Target, the HTH-type transcriptional regulator McbR from Pseudomonadota: MRKALSKKLNGRQQMDQTAPSIPDVTYTADMTTQEHAYLRLRQAIMVGAFPPGHRLTIRGLALDLGLSQTPIREAVRRLCSENAIEVLGNRRLRVPMMTAGRFEELIQLRTVLELHAAARSLPHVSDIVIDRMAVIDTELDGAVVANDPVEMTRLNQAFHRALYCLNPDQAVMPLVESIWLQLGPFQRQMMSTHKTHYCIDRHKEILAALRQRTLETLSQALVADIQEGLALAGKDAFRETQVPA

Starting nanobody, numbered sequentially along the chain: EVQLLESGGGLVQAGDSLRLSCAASGRTEIIAVNGWFRQAPGKEREFVAAITTLSGKTYYADSVKGRFTISRDNAKNTVYLQMNSLKPEDTAIYYCAAGAYRFDEGSGRYETIWYWGQGTQVTVSS

The two are predicted to dock like this:
Amino acid sequence: MRKALSKKLNGRQQMDQTAPSIPDVTYTADMTTQEHAYLRLRQAIMVGAFPPGHRLTIRGLALDLGLSQTPIREAVRRLCSENAIEVLGNRRLRVPMMTAGRFEELIQLRTVLELHAAARSLPHVSDIVIDRMAVIDTELDGAVVANDPVEMTRLNQAFHRALYCLNPDQAVMPLVESIWLQLGPFQRQMMSTHKTHYCIDRHKEILAALRQRTLETLSQALVADIQEGLALAGKDAFRETQVPA
Amino acid sequence: EVQLLESGGGLVQAGDSLRLSCAASGRTEIIAVNGWFRQAPGKEREFVAAITTLSGKTYYADSVKGRFTISRDNAKNTVYLQMNSLKPEDTAIYYCAAGAYRFDEGSGRYETIWYWGQGTQVTVSS
């Protein structure tokens, strides 16, 4: 009975991500257990493995990662300082809810930072990189067919990261990822809700602009891609769904 | 440009296993995702499983999770679908699919193109 009830609760969301899957992160030689736990949780939030309002506990996360609670407490403290987790009081935690105003603010910041990153990266673009980005975008189309919004979020981020990291002197990616970290849960929720309404492939426009090496065209394509979420979310996501779900 | 050839279909009894193969030929370097779809009589074609070329990530429809396994042999350009614990509901024509990118030099645009095999029949009797 308990096992059947547990499966019933986990299986209620037909089109949603059921139990969170916390991605693996490769250990490096100098990485502490705390740093590894932090990176795993950060990646999970950034790609939307946890929906907005998802409740968490230190004990639950320690169990999920197979670790003691000490490294988890430190990882959670860092994520709280990054606005990725909020404290509800009495040691309970939540992935923050998103408001329409906050969403717009984060998208506008994203636009400023990512346009800068793209402009600085453009001189370093090669056709080999563009083709690799096209492969990532085609894998994204596969995640759409499979109805996997977490993978759709991850692959969208991988597409953009492949461009922005080309500048060997870039300092912008920690800032961009800070924004992506705060957007991740809501972006997963949007992709779950609006998958059938996604009809404009802005990544193809970005790829075309990169082939031409035209900064103005690239900037226009990036703005259109980044800002598309405002149009999709503003009408449906906030009007009736401002709840701690 | 890309050709897909399925094999391994047949008639089996409920509870049996079967392995489908899909060999890709032609310009296989442009393939980014391989998949399997199926179509039962009178029904729409539905997603079964997929695997990505770059990362090897796998996806499964809920109806086949835990029973079916997709895999890829990169050296042979061949995708497999291992089907265990087959049920009569699994009876369908199974299609191999490949998602590929293409750059059209005339338009200057990238496209995603889906290639399909001819299908192979799987029949599961009770």
């Amino acid at each position: 009975m308990r096992k059947a009830l547990s499966k019933k609760l986990n299986g209620r969301q037909q089109m949603d991500q059921t139990a969170p899957s916390i991605p693996d992160v490769t250990y490096t030689a100098d990485m502490t257990t705390q740093e590894h736990a932090y990176l795993r949780l950060r990646q999970a939030i950034m790609v939307g493995a946890f929906p907005p309002g998802h409740r968490l506990t230190i004990r639950g996360l320690a169990l999920d990662l197979g670790l003691s609670q000490t490294p988890i407490r430190e990882a959670v403290r860092r994520l709280c300082s990054e606005n990725a987790i909020e404290v509800l009081g009495n040691r309970r935690l939540r992935v923050p809810m998103m408001t329409a105003g906050r969403f717009e603010e984060l998208i506008q910041l994203r636009t400023v930072l990512e346009l800068h990153a793209a402009a600085r990266s453009l001189p370093h673009v090669s056709d080999i990189v563009i083709d690799r980005m096209a492969v990532i975008d085609t894998e994204l189309d596969g995640a759409v067919v499979a109805n996997d919004p977490v993978e759709m979020t991850r692959l969208n981020q991988a597409f953009h990261r492949a461009l922005y990291c080309l500048n060997p002197d870039q300092a912008v990616m920690p800032l961009v990822e800070s924004i992506w970290l705060q957007l991740g849960p809501f972006q997963r929720q949007m992709m779950s809700t609006h998958k059938t309404h996604y009809c404009i492939d802005r990544h193809k426009e970005i790829l075309a602009a990169l082939r031409q090496r035209t900064l103005e065209t690239l900037s226009q394509a990036l703005v259109a891609d980044i800002q598309e979420g405002l149009a999709l979310a503003g009408k449906d996501a906030f009007r009736e769904t401002q709840v701690p779900a | 440009e890309v050709q897909l050839l399925e094999s391994g279909g047949g008639l089996v009894q409920a509870g049996d296993s079967l392995r489908l193969s899909c060999a890709a030929s032609g310009r296989t370097e442009i393939i980014a995702v391989n998949g399997w779809f199926r179509q039962a009589p009178g029904k729409e074609r539905e997603f079964v499983a997929a695997i990505t070329t770059l990362s090897g990530k796998t996806y499964y429809a809920d109806s086949v999770k835990g029973r079916f396994t997709i895999s890829r042999d990169n050296a042979k350009n061949t995708v497999y679908l291992q089907m265990n614990s087959l049920k009569p509901e699994d009876t369908a024509i199974y299609y191999c699919a490949a998602g590929a990118y293409r750059f059209d030099e005339g338009s200057g645009r990238y496209e995603t193109i889906w290639y399909w095999g001819q299908g192979t029949q799987v029949t599961v009797s009770s």

Every structure and binding outcome below comes from computational prediction, and none has been measured.

## Variant 1: Y101S

With Y101S in place in the binder's CDR3, predicted binding rises over that of the starting design. The tyrosine lies against target D131, A134 and V135, whereas the serine reaches only A134. Binder Y110 now packs against target D131, and binder T112 loses its hydrogen bond to target D141. One reading is that the large ring crowds this helical surface and a small side chain lets the loop settle. This variant becomes the reference.

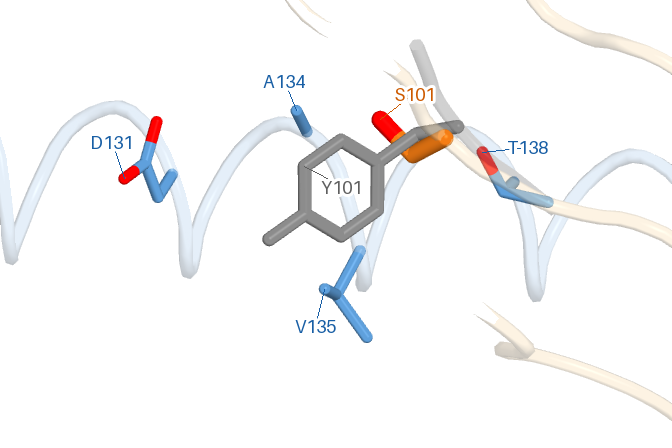
Y101S beside target D131, A134, V135 and T138, with the old side chain in gray, the new one in orange and target residues in blue. Only one of the repeated predictions is pictured each time, with dashes for its possible hydrogen bonds; only those that persist from model to model count as bonds in the text.

## Variant 2: T52P and E111H

Entry T52P with E111H — predicted effect: strongly unfavorable for binding. In CDR2, proline keeps the threonine's contact with target E139. In CDR3, the glutamate grazes target K204, but histidine finds no lasting partner, and neighboring binder Y110 also loses K204. Proline may strain CDR2, or removing a negative charge near the lysine may loosen CDR3. The two cannot be separated, and neither is kept.

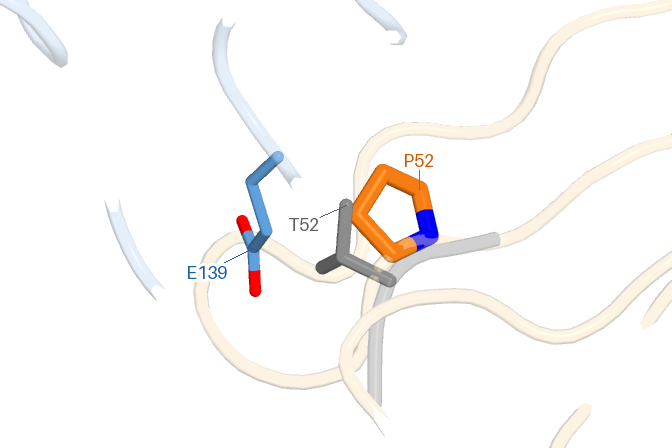
T52P next to target E139.

## Variant 3: F103Y and E111I

The modelled interface with F103Y and E111I, both in CDR3, is likely far worse than that of the reference. Beforehand, binder F103 rests on target R211 and binder E111 lightly touches target K204. Afterwards, the binder cannot be placed reliably, so there are no new contacts to read. One replacement adds only a hydroxyl, while the other trades a charge for a branched hydrocarbon, but this variant alone cannot assign the loss. The reference stands.

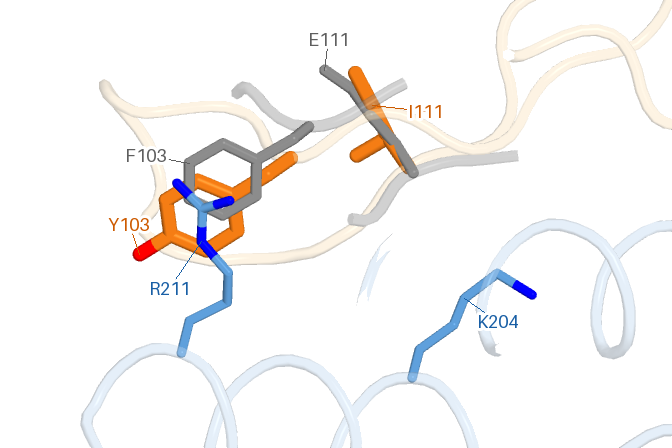
F103Y and E111I with target K204 and R211.

## Variant 4: T53S

With T53S in CDR2, computed binding stays about level. Both threonine and serine only brush target E139. The replacement keeps the hydroxyl and removes a methyl group that apparently does little at the interface. It is not carried forward.

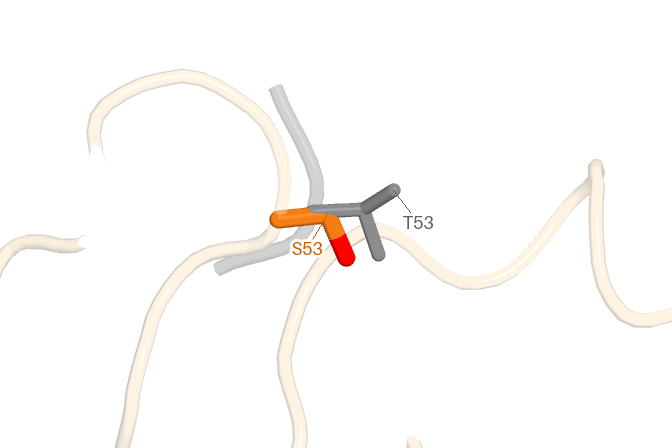
T53S, with no target residue near enough to be drawn.

## Variant 5: A100R and Y110F

Entry A100R with Y110F — expected effect: very unfavorable for binding. Both sit in CDR3. At position 100, arginine makes no more than the alanine's marginal contact with target T138. Binder Y110 lies across target I130, D131, A134, K204, L207 and R211, and hydrogen bonds to D131 and R211. Phenylalanine keeps much of the packing and adds A208, but loses D131 and R211 entirely. Binder T112 regains its bond to target D141.

The missing hydroxyl is a plausible cause, since it can tie the ring to charged residues around a hydrophobic patch. The bulky arginine may also contribute. Both replacements are dropped.

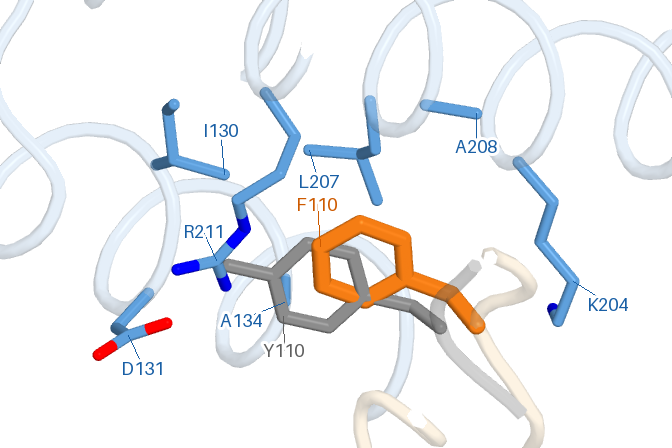
Y110F among target I130, D131, A134, K204, L207, A208 and R211.

## Variant 6: A100N

For A100N alone, the predicted interface is likely much poorer than the reference's. Asparagine, like alanine, scarcely reaches target T138. Binder Y110 stops packing against target D131 and binder T112 recovers its bond to target D141, reversing the side effects of Y101S.

These small changes hardly explain so large a loss. Perhaps CDR3 needs a small residue here to hold its shape, which would also fit the arginine result and means Y110F cannot take sole blame in variant 5. Alanine stays.

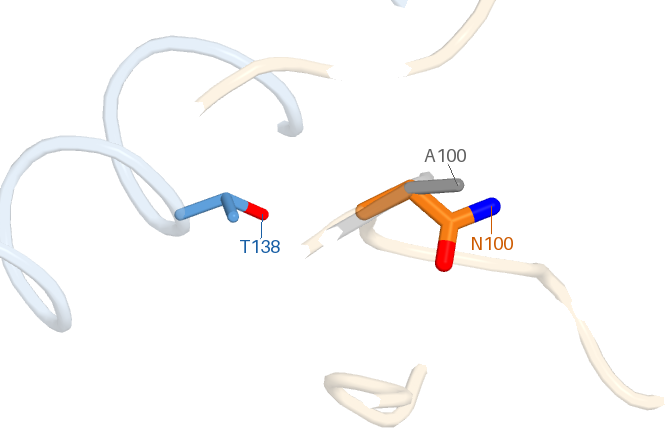
A100N next to target T138.

## Variant 7: A100H and F103Q

With A100H and F103Q together in CDR3, predicted binding falls sharply. No dependable pose emerges, so what becomes of the contacts with target T138 and R211 is unknown. Histidine again enlarges position 100, and glutamine removes an aromatic face suited to lying against arginine. Either could matter, and the reference is unchanged.

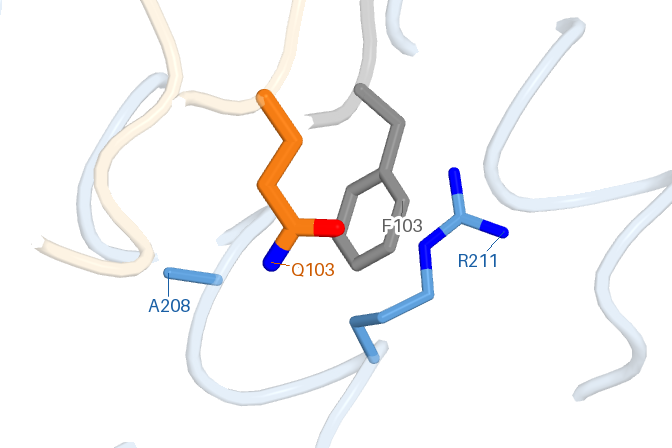
F103Q with target A208 and R211.

## Variant 8: F103Y

Entry F103Y — computed effect: roughly neutral for binding. Tyrosine rests on target R211 as phenylalanine does, and binder T53 gains a backbone hydrogen bond to target E139 without evident benefit. Either ring seems to serve. The loss in variant 3 therefore points to E111I, alone or in combination, and both variants that remove binder E111 fare badly. The reference keeps F103.

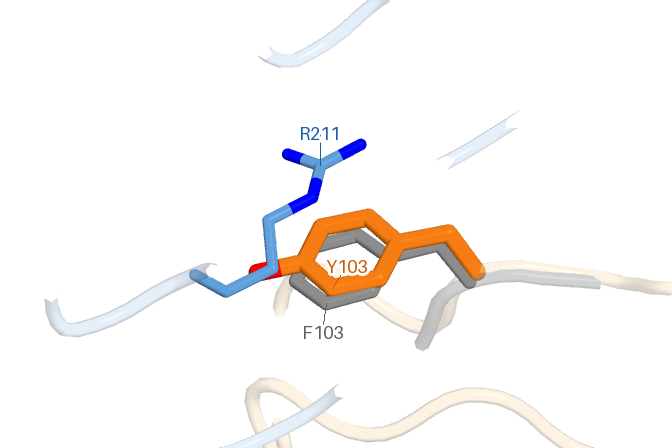
F103Y against target R211.

## Variant 9: E29D and R109L

The modelled interface with E29D in CDR1 and R109L in CDR3 is likely worse than that of the reference. Neither acid at position 29 holds a contact with the target. Binder R109 skims target K204, E205 and A208, while leucine retains only the touch on A208, and binder Y110 loses target K204. Leucine cannot complement the charge of E205, making it the likelier cause, though it is not tested alone. Neither replacement is retained.

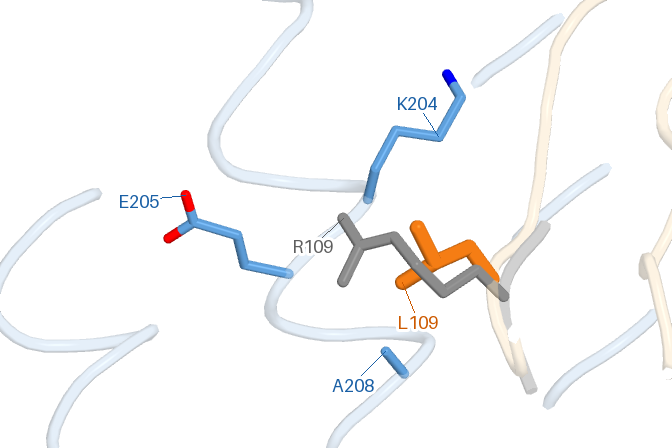
R109L near target K204, E205 and A208.

## Variant 10: S101G and R109I

With S101G and R109I in CDR3, expected binding drops steeply. The model gives no trustworthy placement to compare with the serine's packing on target A134 or the arginine's light contacts around target E205. Glycine may make the loop too flexible, and isoleucine again puts a hydrocarbon beside charged residues. Both explanations are inferences, and the reference stands.

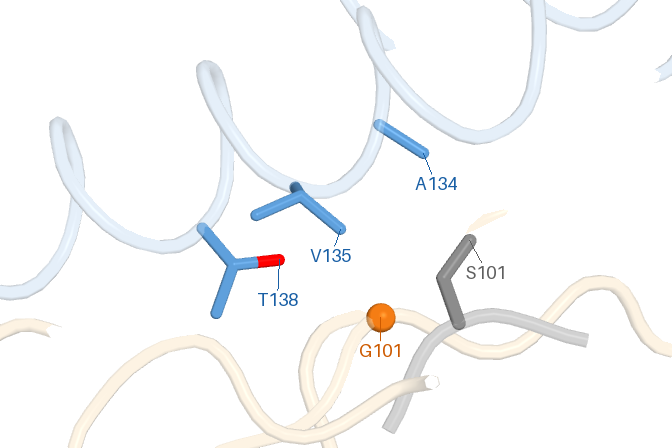
S101G with target A134, V135 and T138.

## Variant 11: Y59F

Entry Y59F — predicted effect: about neutral for binding. In CDR2, both rings pack against target A143, A146, D148 and E151, where a helix gives way to a loop. In this pose the ring appears to do the work and the hydroxyl is dispensable. Y59 is kept.

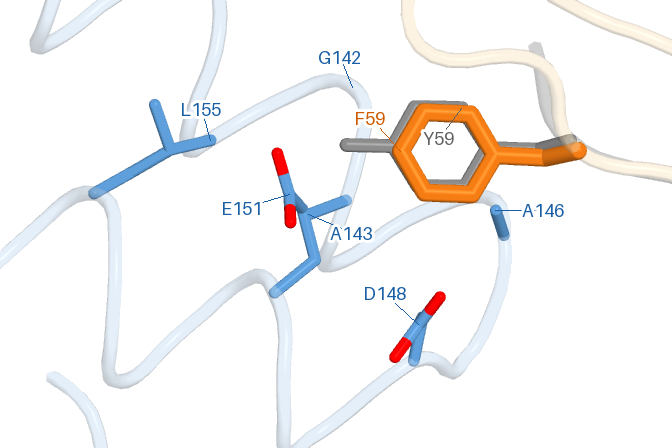
Y59F among target G142, A143, A146, D148, E151 and L155.

## Variant 12: G99F and T112N

With G99F and T112N, both in CDR3, the computed interface is likely better than the reference's. Glycine hardly touches target T138, whereas phenylalanine packs against it. Threonine hydrogen bonds only to target K204, while asparagine bonds to T138, D141 and K204 and also packs on T138. The ring plausibly fills empty space, and the amide, both donor and acceptor, suits this mixed polar site.

The pose also shifts. Binder A32 now packs on target E139, binder T52 hydrogen bonds to it, and binder L54 meets target I136. Framework residues F37 and F47 leave target V145, and F47 also leaves A146. The predicted gain belongs to the pair, which is carried forward as the new reference.

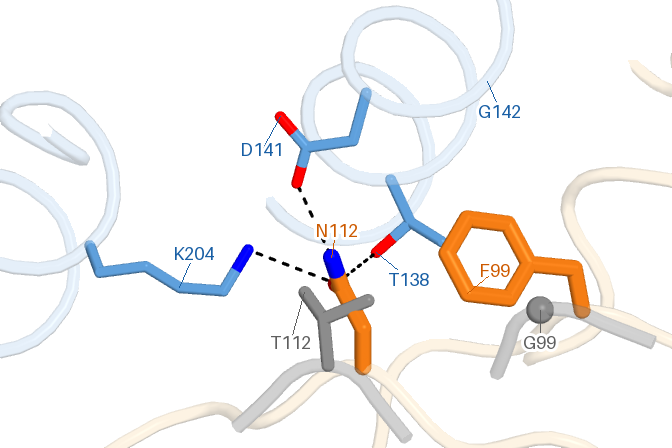
G99F and T112N with target T138, D141, G142 and K204.

## Variant 13: R27S

With R27S in CDR1, predicted binding holds roughly steady. Arginine only grazes target D131, and serine makes no persistent contact. Elsewhere, binder S55 loses its backbone hydrogen bond to target E139 and its bond to E151, and binder R109 loses its salt bridge to target E205. The level outcome suggests these links are not decisive. The replacement is not adopted.

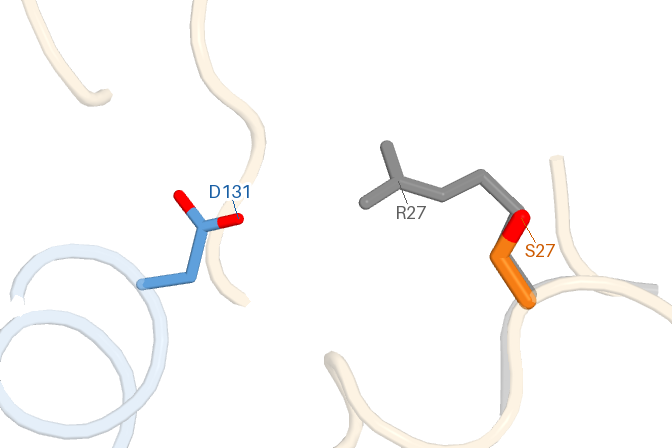
R27S near target D131.

## Variant 14: I30L and Y110R

Entry I30L with Y110R — modelled effect: strongly unfavorable for binding. In CDR1, leucine gives up the isoleucine's faint contact with target V135. In CDR3, the tyrosine's packing on target I130, D131, A134, L207 and R211 disappears, along with its hydrogen bonds to D131 and R211. The binder takes a different pose, in which R110 forms a backbone-to-backbone hydrogen bond with target D201.

A flexible cation seems a poor match for a hydrophobic patch bordered by another arginine, although I30L is not ruled out as a contributor. The reference is retained.

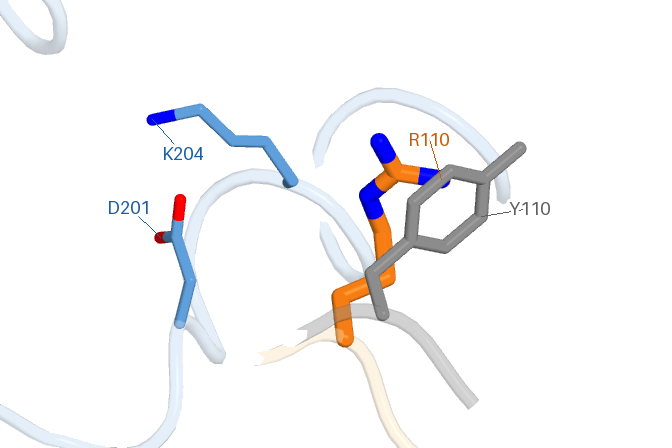
Y110R with target D201 and K204, the old binder superimposed on the new pose.

## Final design

The best design is variant 12, which carries G99F, Y101S and T112N. Its interface is confidently modelled, and its predicted binding is far better than that of the starting design.

Final sequence: EVQLLESGGGLVQAGDSLRLSCAASGRTEIIAVNGWFRQAPGKEREFVAAITTLSGKTYYADSVKGRFTISRDNAKNTVYLQMNSLKPEDTAIYYCAAFASRFDEGSGRYENIWYWGQGTQVTVSS

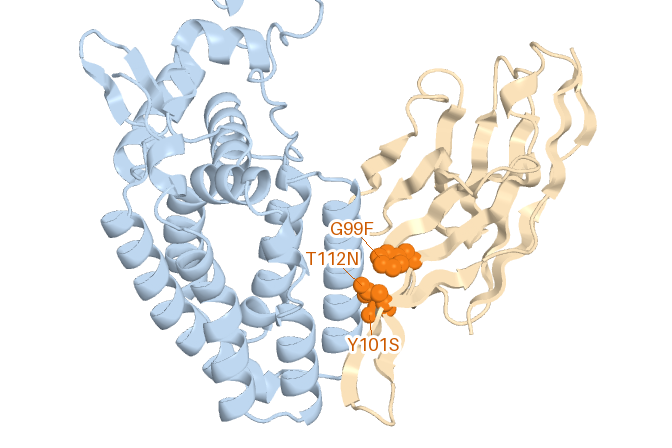
The final complex, with the target in pale blue, the binder in pale orange and side chains that differ from the start as orange spheres.

## What the predictions favor

The predictions favor a CDR3 that covers the target's helical surface with rings and well-placed polar groups. Binder Y110 appears central, packing on target I130, A134 and L207 while hydrogen bonding to D131 and R211. Either phenylalanine or tyrosine at binder 103 suits target R211. Around target T138, the preferred combination is phenylalanine at binder 99, a small serine at 101, and asparagine at 112, which also reaches target D141 and K204.

CDR2 supplies the other side of the interface. Binder T52, L54 and S55 hydrogen bond to target E139, binder K57 pairs with target D148, and a ring at binder 59 covers target A146 and D148. The hydroxyl of Y59 bonds to D148 in the final pose, where its removal is untested.

The clearest thing to avoid is enlarging binder A100, despite its slight contact with the target. The predictions also disfavor variants that replace Y110, remove the charge at R109 or E111, or introduce proline at 52 or glycine at 101, though that evidence comes only from paired replacements.